# Design review: a minibinder against a Micropruina VOC family protein

The target was a VOC family protein from Micropruina sp.

Target sequence: MQLHHVQVIMPTGGDDGARAFWRDAVGLTEVTPPPELAGRPVRWFRAFDSSGAITLEVHVLADEQFVPARMAHPAILVDSVATLETLGERIASAGFELSWAQRTSFAGYQRFHCWDAFGNRVEVMTPTQ

Starting binder sequence: RNAYRIYAKDKDGNTKRVFAVFSKEKGEYIFYIRDGRRVKPVRVKMPPADKETLKKTAEKLLQ

Backbone model:
């Protein structure tokens, strides 16, 4: 089994906030959803490897009743501590909340937690060789 | 830098967390304001601005 995608929720009118986080800070590419999903209030973001294969897909769906989850979050793997640090600096410099408080509390990994404009929690992590 | 996390006071003097994002396509800021556990977008037509200007704008919106 493999994870195909994760869905994150935003308020109605959240599109620019979702782009500021996923596209501009995290560095994902925004893509157009399939035609059968056209008109749904959703934004799709992808990461690719050097061969062009999809390595991460995030759907950000607008909901008028959105409330951020207390604890539920995706965790994203990156390939090195250097990438983790560069990404963490970029996210924090963009103005998003970010915490290194749990950097080493998961054996075999380094990680940070961050929050988008809406209070959605996201974890980013890398194995420590 | 397209996004700012702002702490601004409402009419009762309580500090609220507001997130401001500039949309180049629309020439406006979107302020994401927490209202209890919900988040409300508020659009303000204005050019790119510094954090102090955005804080003043957020304080007006929280009145």
């Amino acid at each position: 089994m493999q994870l195909h995608h994760v869905q994150v929720i935003m308020p109605t009118g959240g599109d620019d906030g979702a782009r500021a986080f996923w596209r501009d800070a995290v560095g994902l590419t925004e893509v157009t959803p399939p035609p059968e999903l056209a008109g749904r209030p959703v934004r799709w973001f992808r990461a690719f490897d050097s061969s062009g294969a999809i390595t991460l897909e995030v759907h950000v769906l607008a909901d008028e009743q959105f409330v951020p989850a207390r604890m539920a979050h995706p965790a994203i793997l990156v390939d090195s501590v250097a990438t983790l640090e560069t990404l963490g600096e970029r996210i924090a410099s963009a103005g998003f909340e970010l915490s290194w408080a749990q950097r080493t509390s998961f054996a075999g990994y380094q990680r940070f937690h961050c929050w988008d404009a809406f209070g959605n929690r996201v974890e980013v992590m890398t194995p420590t060789q | 830098r397209n996004a700012y996390r702002i702490y601004a006071k409402d009419k009762d003097g309580n500090t609220k967390r507001v997130f401001a994002v500039f949309s180049k396509e629309k020439g406006e800021y979107i302020f994401y304001i927490r209202d209890g556990r919900r988040v409300k977008p508020v659009r303000v037509k204005m050019p790119p601005a510094d954090k102090e200007t955005l804080k003043k704008t957020a304080e007006k919106l929280l009145q």

Binding was never measured, and every structure and outcome described here is a computed prediction.

## The binder's first two strands and target residues 94–97

Trial 1 made two binder mutations, A3G in strand 1 and R17K in strand 2, and predicted affinity increased. Binder A3 had grazed target A94, G95 and F96, while G3 grazed only the first two. The salt bridge from binder R17 to target E97 faded to a marginal contact with lysine. Elsewhere, binder N2 gained a hydrogen bond to target D24, and binder R38 stopped packing against target Q65. These contacts did not clearly explain the gain, and neither mutation could be credited alone. Both were carried forward.

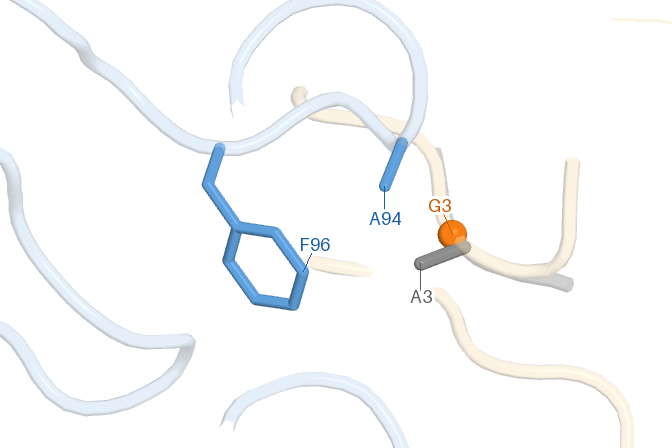
A3G beside target A94 and F96, with the old side chain in gray, the new residue in orange and target residues in blue. The close-ups each come from a single predicted structure, whose polar contacts are dashed; the text goes by what most predictions agree on, which may be fewer bonds.

In trial 2, R5H in strand 1 decreased predicted affinity. Binder R5 had rested against target E97, whereas histidine lay against target F96 and hydrogen-bonded to the G95 backbone. Binder K17 and P41 gained contacts, but binder N2, F19 and V21 lost theirs with target D24, G95 and A20, respectively. Those losses may have outweighed the gains.

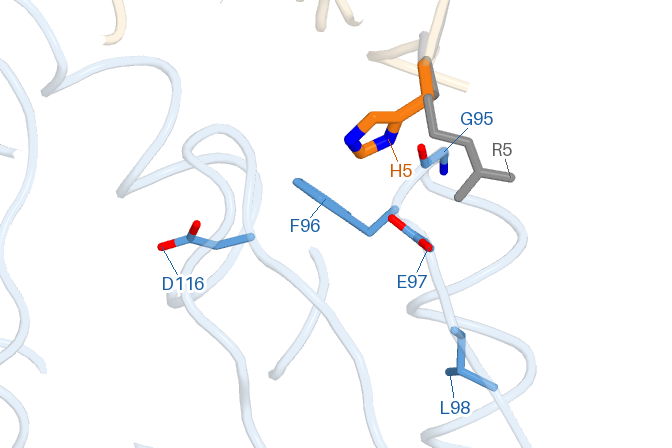
R5H with target G95, F96, E97, L98 and D116.

Trial 3 tried R5Y at the same position, and predicted affinity decreased. Tyrosine packed against target F96 and E97 and hydrogen-bonded to the D116 backbone, yet binder N2, F19 and V21 lost the same contacts as with histidine. The shared pattern suggested that a ring here made its own contacts at its neighbors' expense, and R5 stayed.

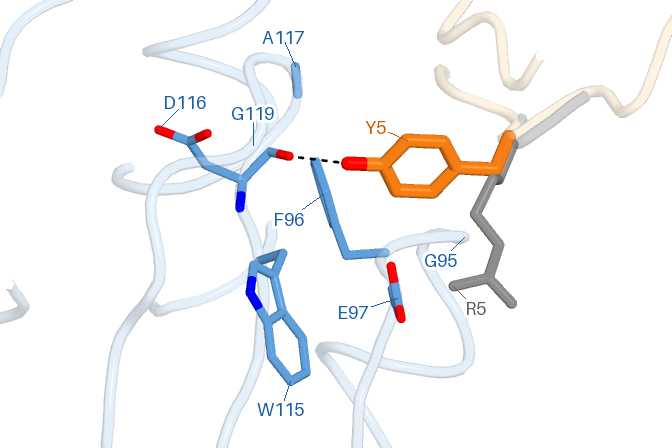
R5Y among target residues including F96, E97 and D116.

## The edges near target P68 and S93

With R37F in trial 4, predicted affinity decreased. Binder R37, in the loop between strands 3 and 4, had packed against target V67 close to the like charge of target R70. Phenylalanine kept the packing and removed that charge pairing, while binder G3 gained a backbone hydrogen bond to target A94. These changes looked favorable and left the decrease unexplained.

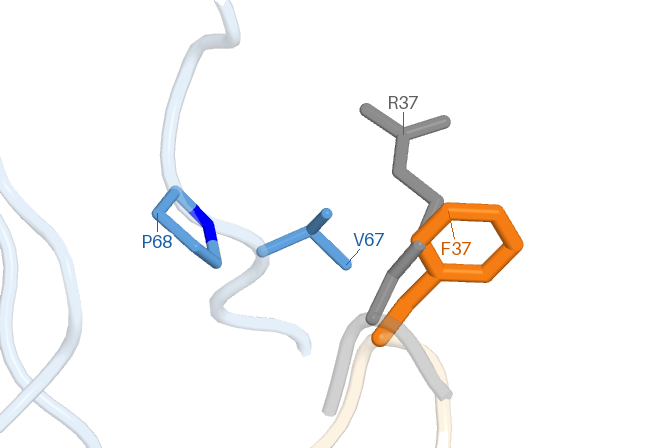
R37F next to target V67 and P68.

Trial 5 placed R34Y in strand 3 and lowered predicted affinity. Binder R34 had only skimmed target P68, F118 and G119; tyrosine lay against F118 and hydrogen-bonded to the target A117 backbone. Binder S23 and E25 also gained contacts with target D16 and R23, respectively. However, binder V39 came away from target F66, a hydrophobic contact that may have been worth more than the additions.

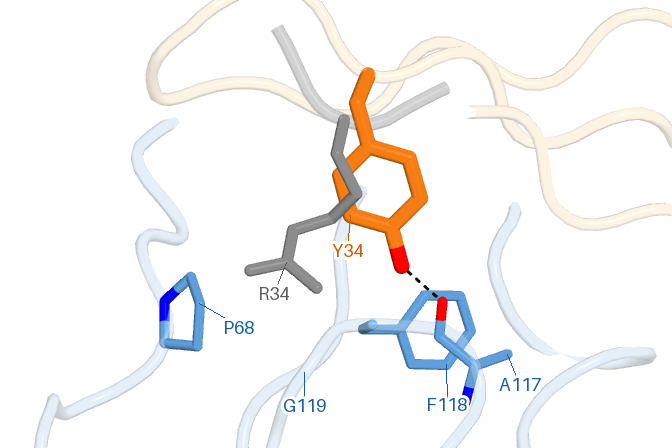
R34Y with target P68, A117, F118 and G119.

Trial 6, R1K at the binder's N-terminus, left predicted affinity essentially unchanged. Both residues hydrogen-bonded to the backbone of target S93, and lysine also packed against it. Binder K17 formed a salt bridge with target E97, and binder R37 bonded to the target P68 backbone, without net benefit. The two long, positive side chains appeared interchangeable here, and R1 was retained.

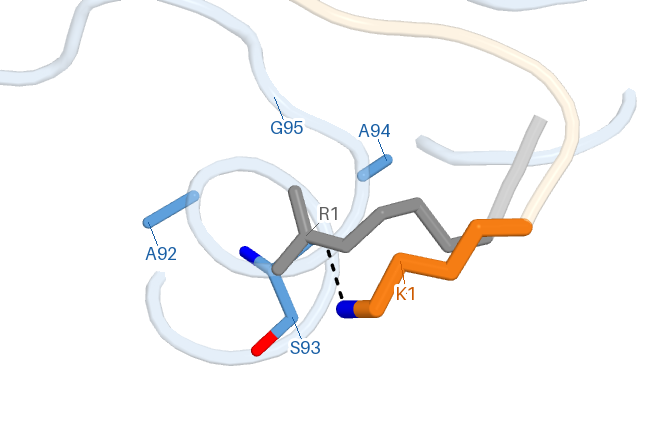
R1K alongside target A92, S93, A94 and G95.

## The central strands and their flanks, around target D16, A117 and F118

Trial 7 combined S23A in strand 2 with Y32F in strand 3, and predicted affinity decreased sharply. Binder S23 had made only glancing contact with target D16. Binder Y32 had hydrogen-bonded to the backbones of target G13 and G17 while packing against G14, G17 and F118. The variant could not be placed reliably on the target. Loss of the tyrosine hydroxyl was a plausible cause, although the paired mutations did not isolate it.

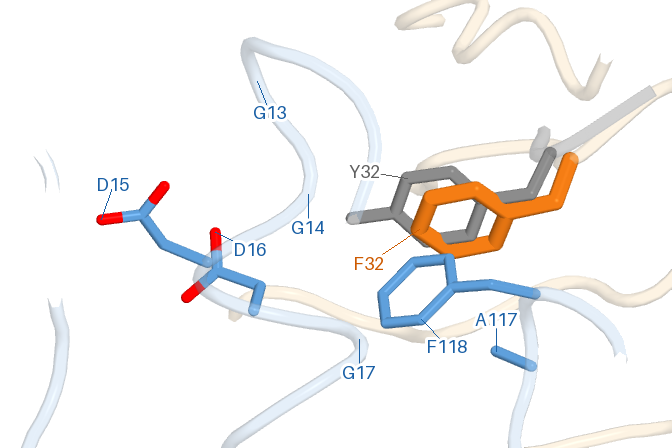
Y32F with target G13 through G17, A117 and F118.

In trial 8, F19L in strand 2 brought a large decrease in predicted affinity. Binder F19 had covered target G95, F96 and A117, and with leucine no dependable binding arrangement emerged. Leucine is hydrophobic but smaller and branched, so this patch probably needed the broad, flat face of a ring.

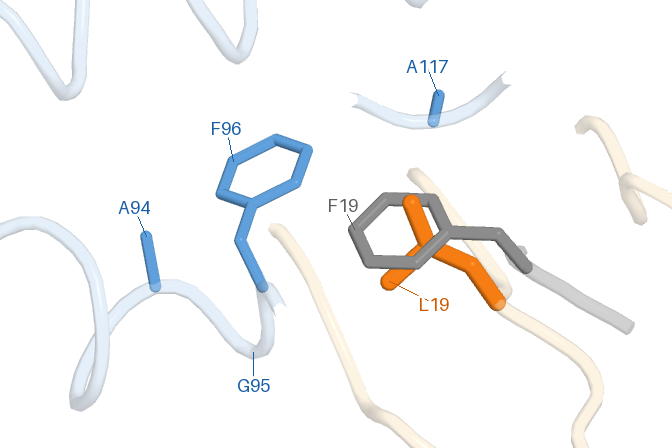
F19L near target A94, G95, F96 and A117.

Trial 9 introduced S23E, and predicted affinity fell steeply. Binder S23 had sat just within reach of target D16, so glutamate would have brought a longer, negative side chain toward another acid. Repulsion or crowding was a reasonable inference, but the modelled complex was too uncertain to show either.

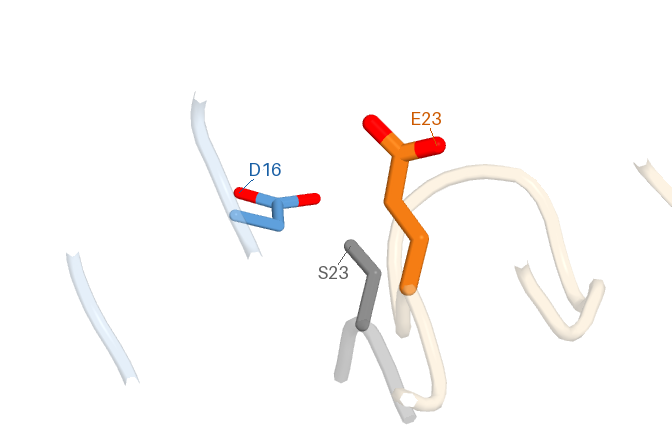
S23E beside target D16.

Y32R, in trial 10, greatly decreased predicted affinity and left the binder's position unresolved. Arginine can donate hydrogen bonds, but its flexible, charged chain presumably could not replace a rigid ring that lay against target G14, G17 and F118 while presenting a hydroxyl to the backbone.

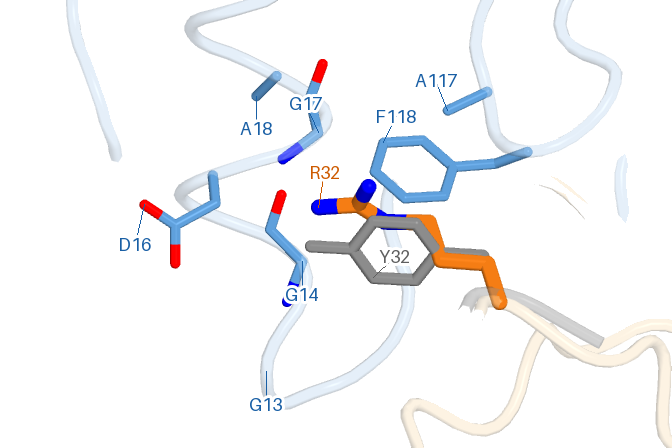
The Y32R variant laid onto the earlier design's pose, with target residues including G13, G14, G17 and F118.

Trial 11 made the mutation R34K, and predicted affinity went down. Lysine kept no persistent contact with the target, where arginine had brushed P68, F118 and G119. Binder V21 also lost target A20, and binder R37 no longer sat near target R70. Since tyrosine had also fallen short, arginine's combination of reach and charge may have mattered more than its light contacts implied.

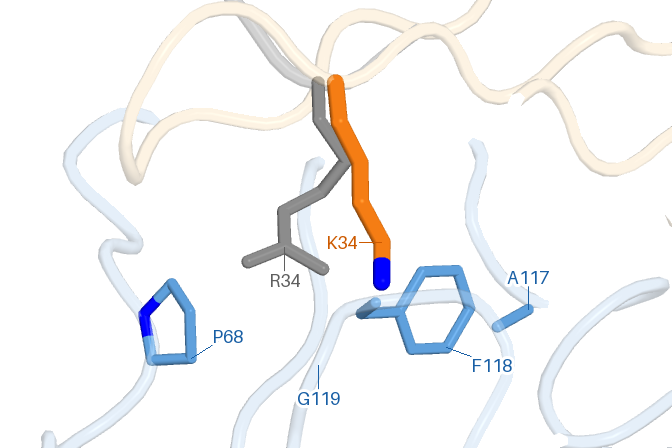
R34K with target P68, A117, F118 and G119.

Trial 12 paired R5Y with R37Y, and the decrease in predicted affinity was large. The binder's arginines had packed against target E97 and V67, respectively, and the double mutant gave no trustworthy complex. Aromatic residues had already been unfavorable at each site separately, so the penalties may have accumulated. The best design so far still carried only A3G and R17K.

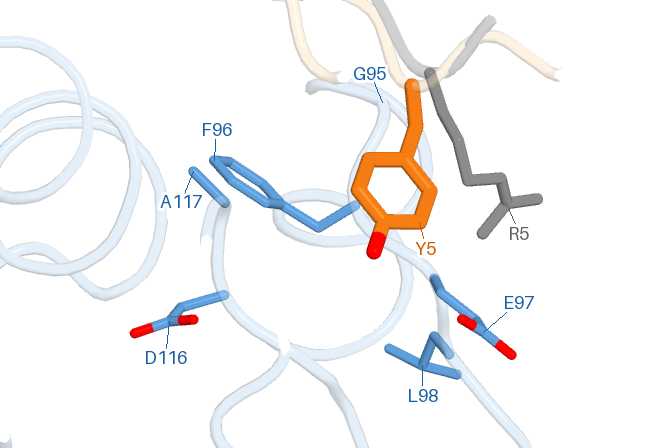
R5Y with target G95 through L98, D116 and A117.

## Across the sheet, from target P11 to A94

Trial 13 placed P41V in strand 4, and predicted affinity increased. Binder P41 had scarcely reached target T12 and G13, whereas valine packed against P11 and G13. Valine suits a β-strand better than proline, so both backbone geometry and nonpolar packing may have helped. Binder K17 gained a salt bridge to target E97, and binder R37 a hydrogen bond to the target P68 backbone, while binder N2 and V21 lost target D24 and A20. P41V joined the best design so far.

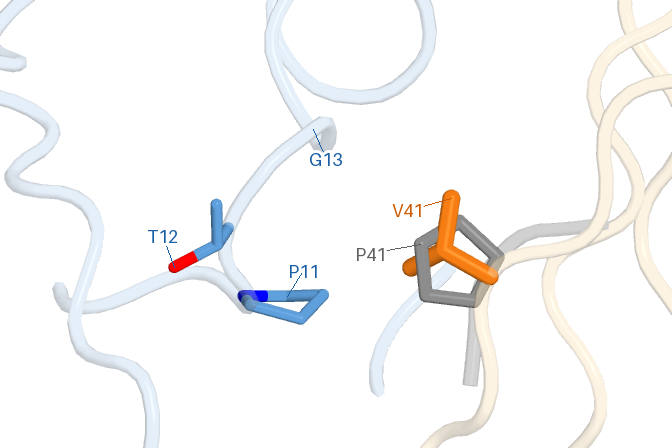
P41V beside target P11, T12 and G13.

In trial 14, Y32W decreased predicted affinity sharply. No reliable placement was found to compare with tyrosine's hydrogen bonds to target G13 and G17. Tryptophan is aromatic, but it is bulkier and has its donor in a different place, which probably fitted poorly against this glycine-rich stretch.

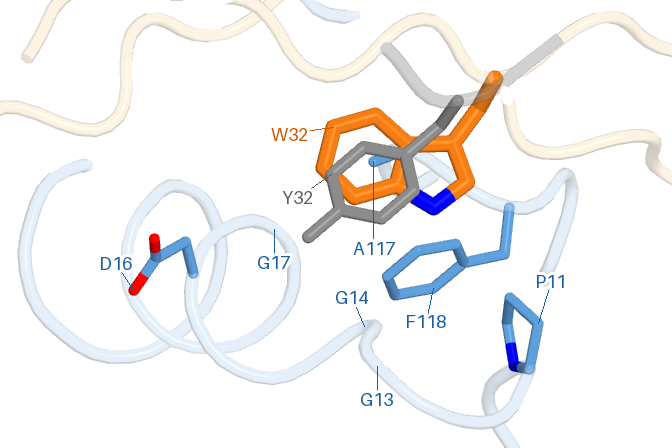
Y32W among target residues including P11, G13, G17 and F118.

Trial 15 combined R5K in strand 1 and V21K in strand 2, producing a large drop in predicted affinity. In the best design so far, binder R5 lay against target G95 and binder V21 against target D16. A lysine near D16 might have been expected to form a salt bridge, but the variant had no well-defined position on the target. The site may have needed a compact side chain, though the two mutations' effects could not be separated.

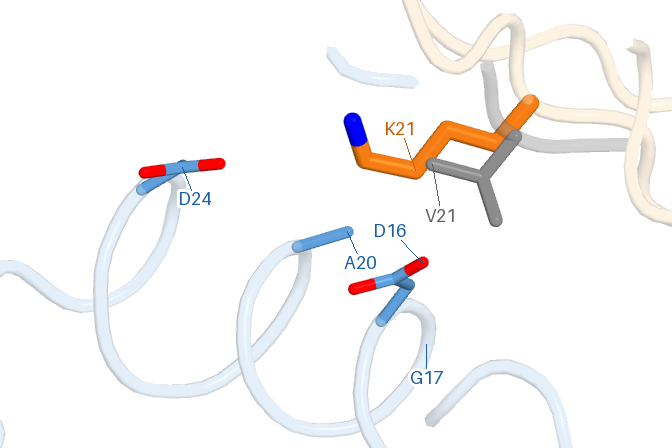
V21K with target D16, G17, A20 and D24.

With F19H in strand 2 and R38K in strand 4, trial 16 decreased predicted affinity. Histidine preserved the packing against target G95, F96 and A117. Binder R38 had grazed target E64, F66 and V67, while K38 grazed only V67, and binder R37 lost its bond to target P68. Taken with F19L, this suggested that a flat ring preserved the fit and a nonpolar ring suited it best, although R38K may have contributed to the decrease.

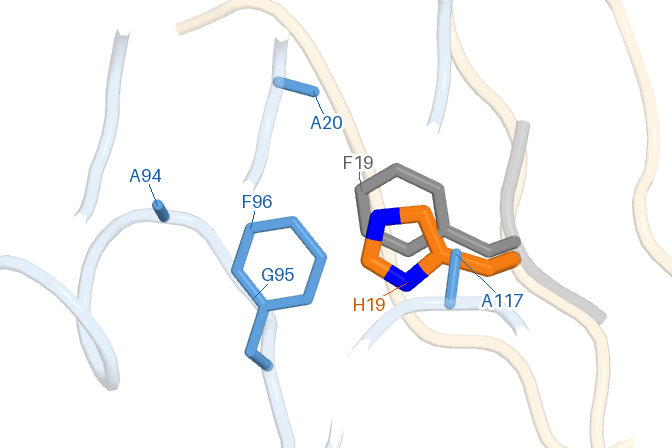
F19H with target A20, A94, G95, F96 and A117.

Trial 17 tested Y32S, and predicted affinity decreased greatly. Serine still touched target F118 and hydrogen-bonded to the A117 backbone, but the contacts with target G13, G14 and G17 were gone. Binder S23 replaced V21 against target D16, binder G3 bonded to target A94, and binder R37 lost its bond to target P68. Every replacement at position 32 was consistent with a need for both tyrosine's ring and its hydroxyl.

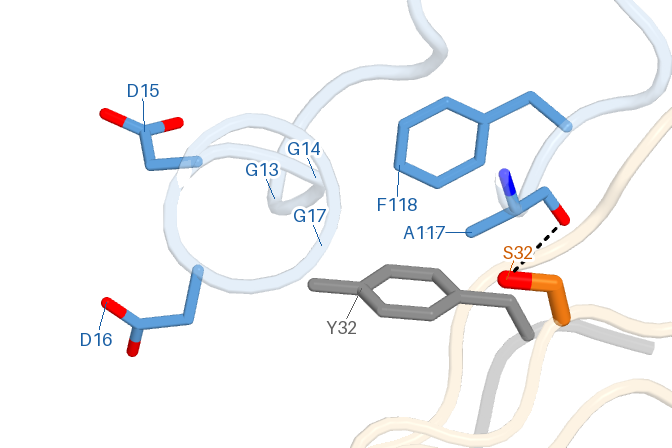
Y32S with target G13 through G17, A117 and F118.

Trial 18 put V39W in strand 4, and predicted affinity dropped steeply. Like valine, tryptophan packed against target P11, F66 and F118, and it added a hydrogen bond to the F66 backbone. Binder R43 gained a salt bridge to target D16, but binder K17, R37 and V41 lost their interactions with target E97, P68 and P11, respectively. The bulky ring may have shifted the sheet out of its fit.

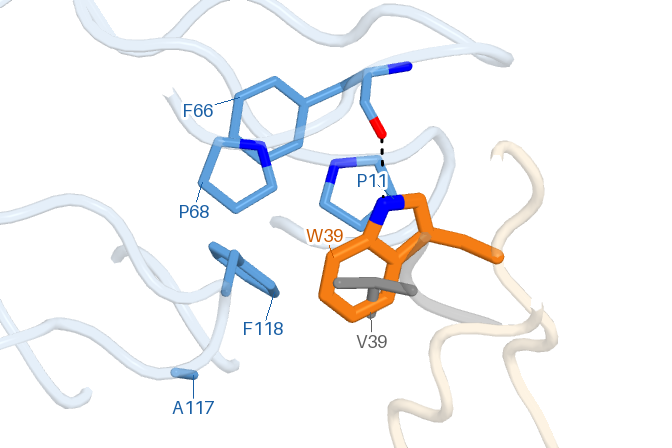
V39W among target P11, F66, P68, A117 and F118.

In trial 19, G3S in strand 1 increased predicted affinity. Binder G3 had only brushed target A94, whereas serine hydrogen-bonded to its backbone, with no contacts gained or lost elsewhere. A small polar residue apparently secured this edge without disturbing its neighbors, and the mutation was kept.

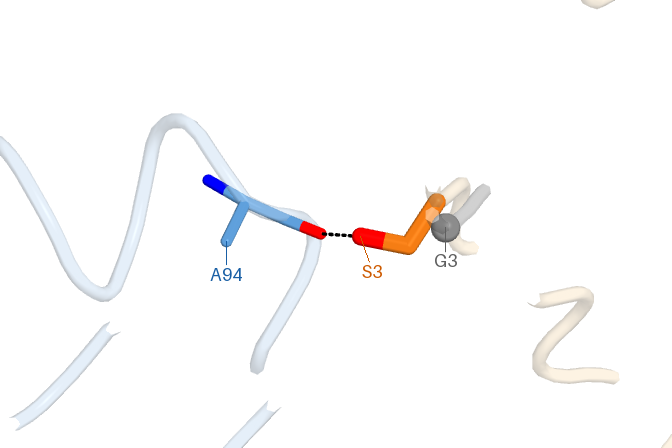
G3S beside target A94.

## The whole interface

The best design overall came from trial 19 and differed from the start by A3S, R17K and P41V. Its predicted affinity was far higher than that of the starting binder, and its interface was modelled with confidence.

Final binder sequence: RNSYRIYAKDKDGNTKKVFAVFSKEKGEYIFYIRDGRRVKVVRVKMPPADKETLKKTAEKLLQ

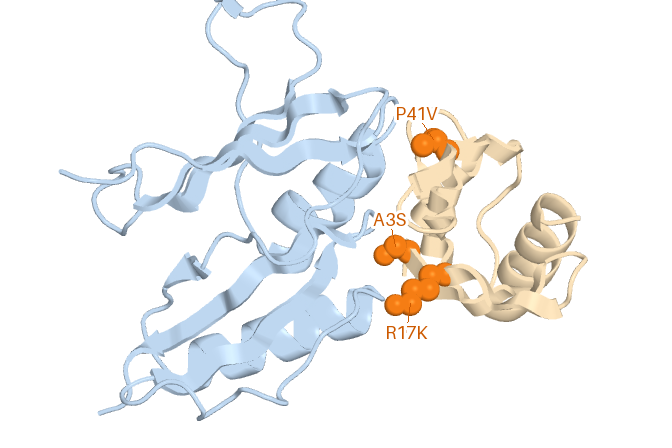
The whole final complex, with the target in pale blue, the binder in pale orange and the side chains that differ from the start as orange spheres.

The predictions favored an interface carried by binder Y32, F19 and V39. Position 32 called for tyrosine, bonding to the backbones of target G13 and G17 and packing against F118. Position 19 did best with a flat, nonpolar ring over target G95, F96 and A117. Compact valines suited position 39, against target P11, F66 and F118, and position 41, against target P11 and G13.

Around that center, the predictions favored serine at binder position 3, bonded to the target A94 backbone, and arginine at positions 5, 34 and 37, even with R37 close to target R70. Position 1 accepted arginine or lysine. Binder K17 paired with target E97 in the final design, although that salt bridge also appeared in variants with lower predicted affinity. Binder V21 and I30 lay against target D16.

The changes to avoid, by these predictions, were any tested replacement of binder Y32, leucine at 19, tryptophan at 39, glutamate at 23, lysine at 34 and rings at 5, 34 or 37. Lysine at 21 was also suspect, though it was never tested alone. Several unfavorable mutations added a hydrogen bond locally while contacts elsewhere fell away, so a new contact was best judged together with its effect on the rest of the sheet.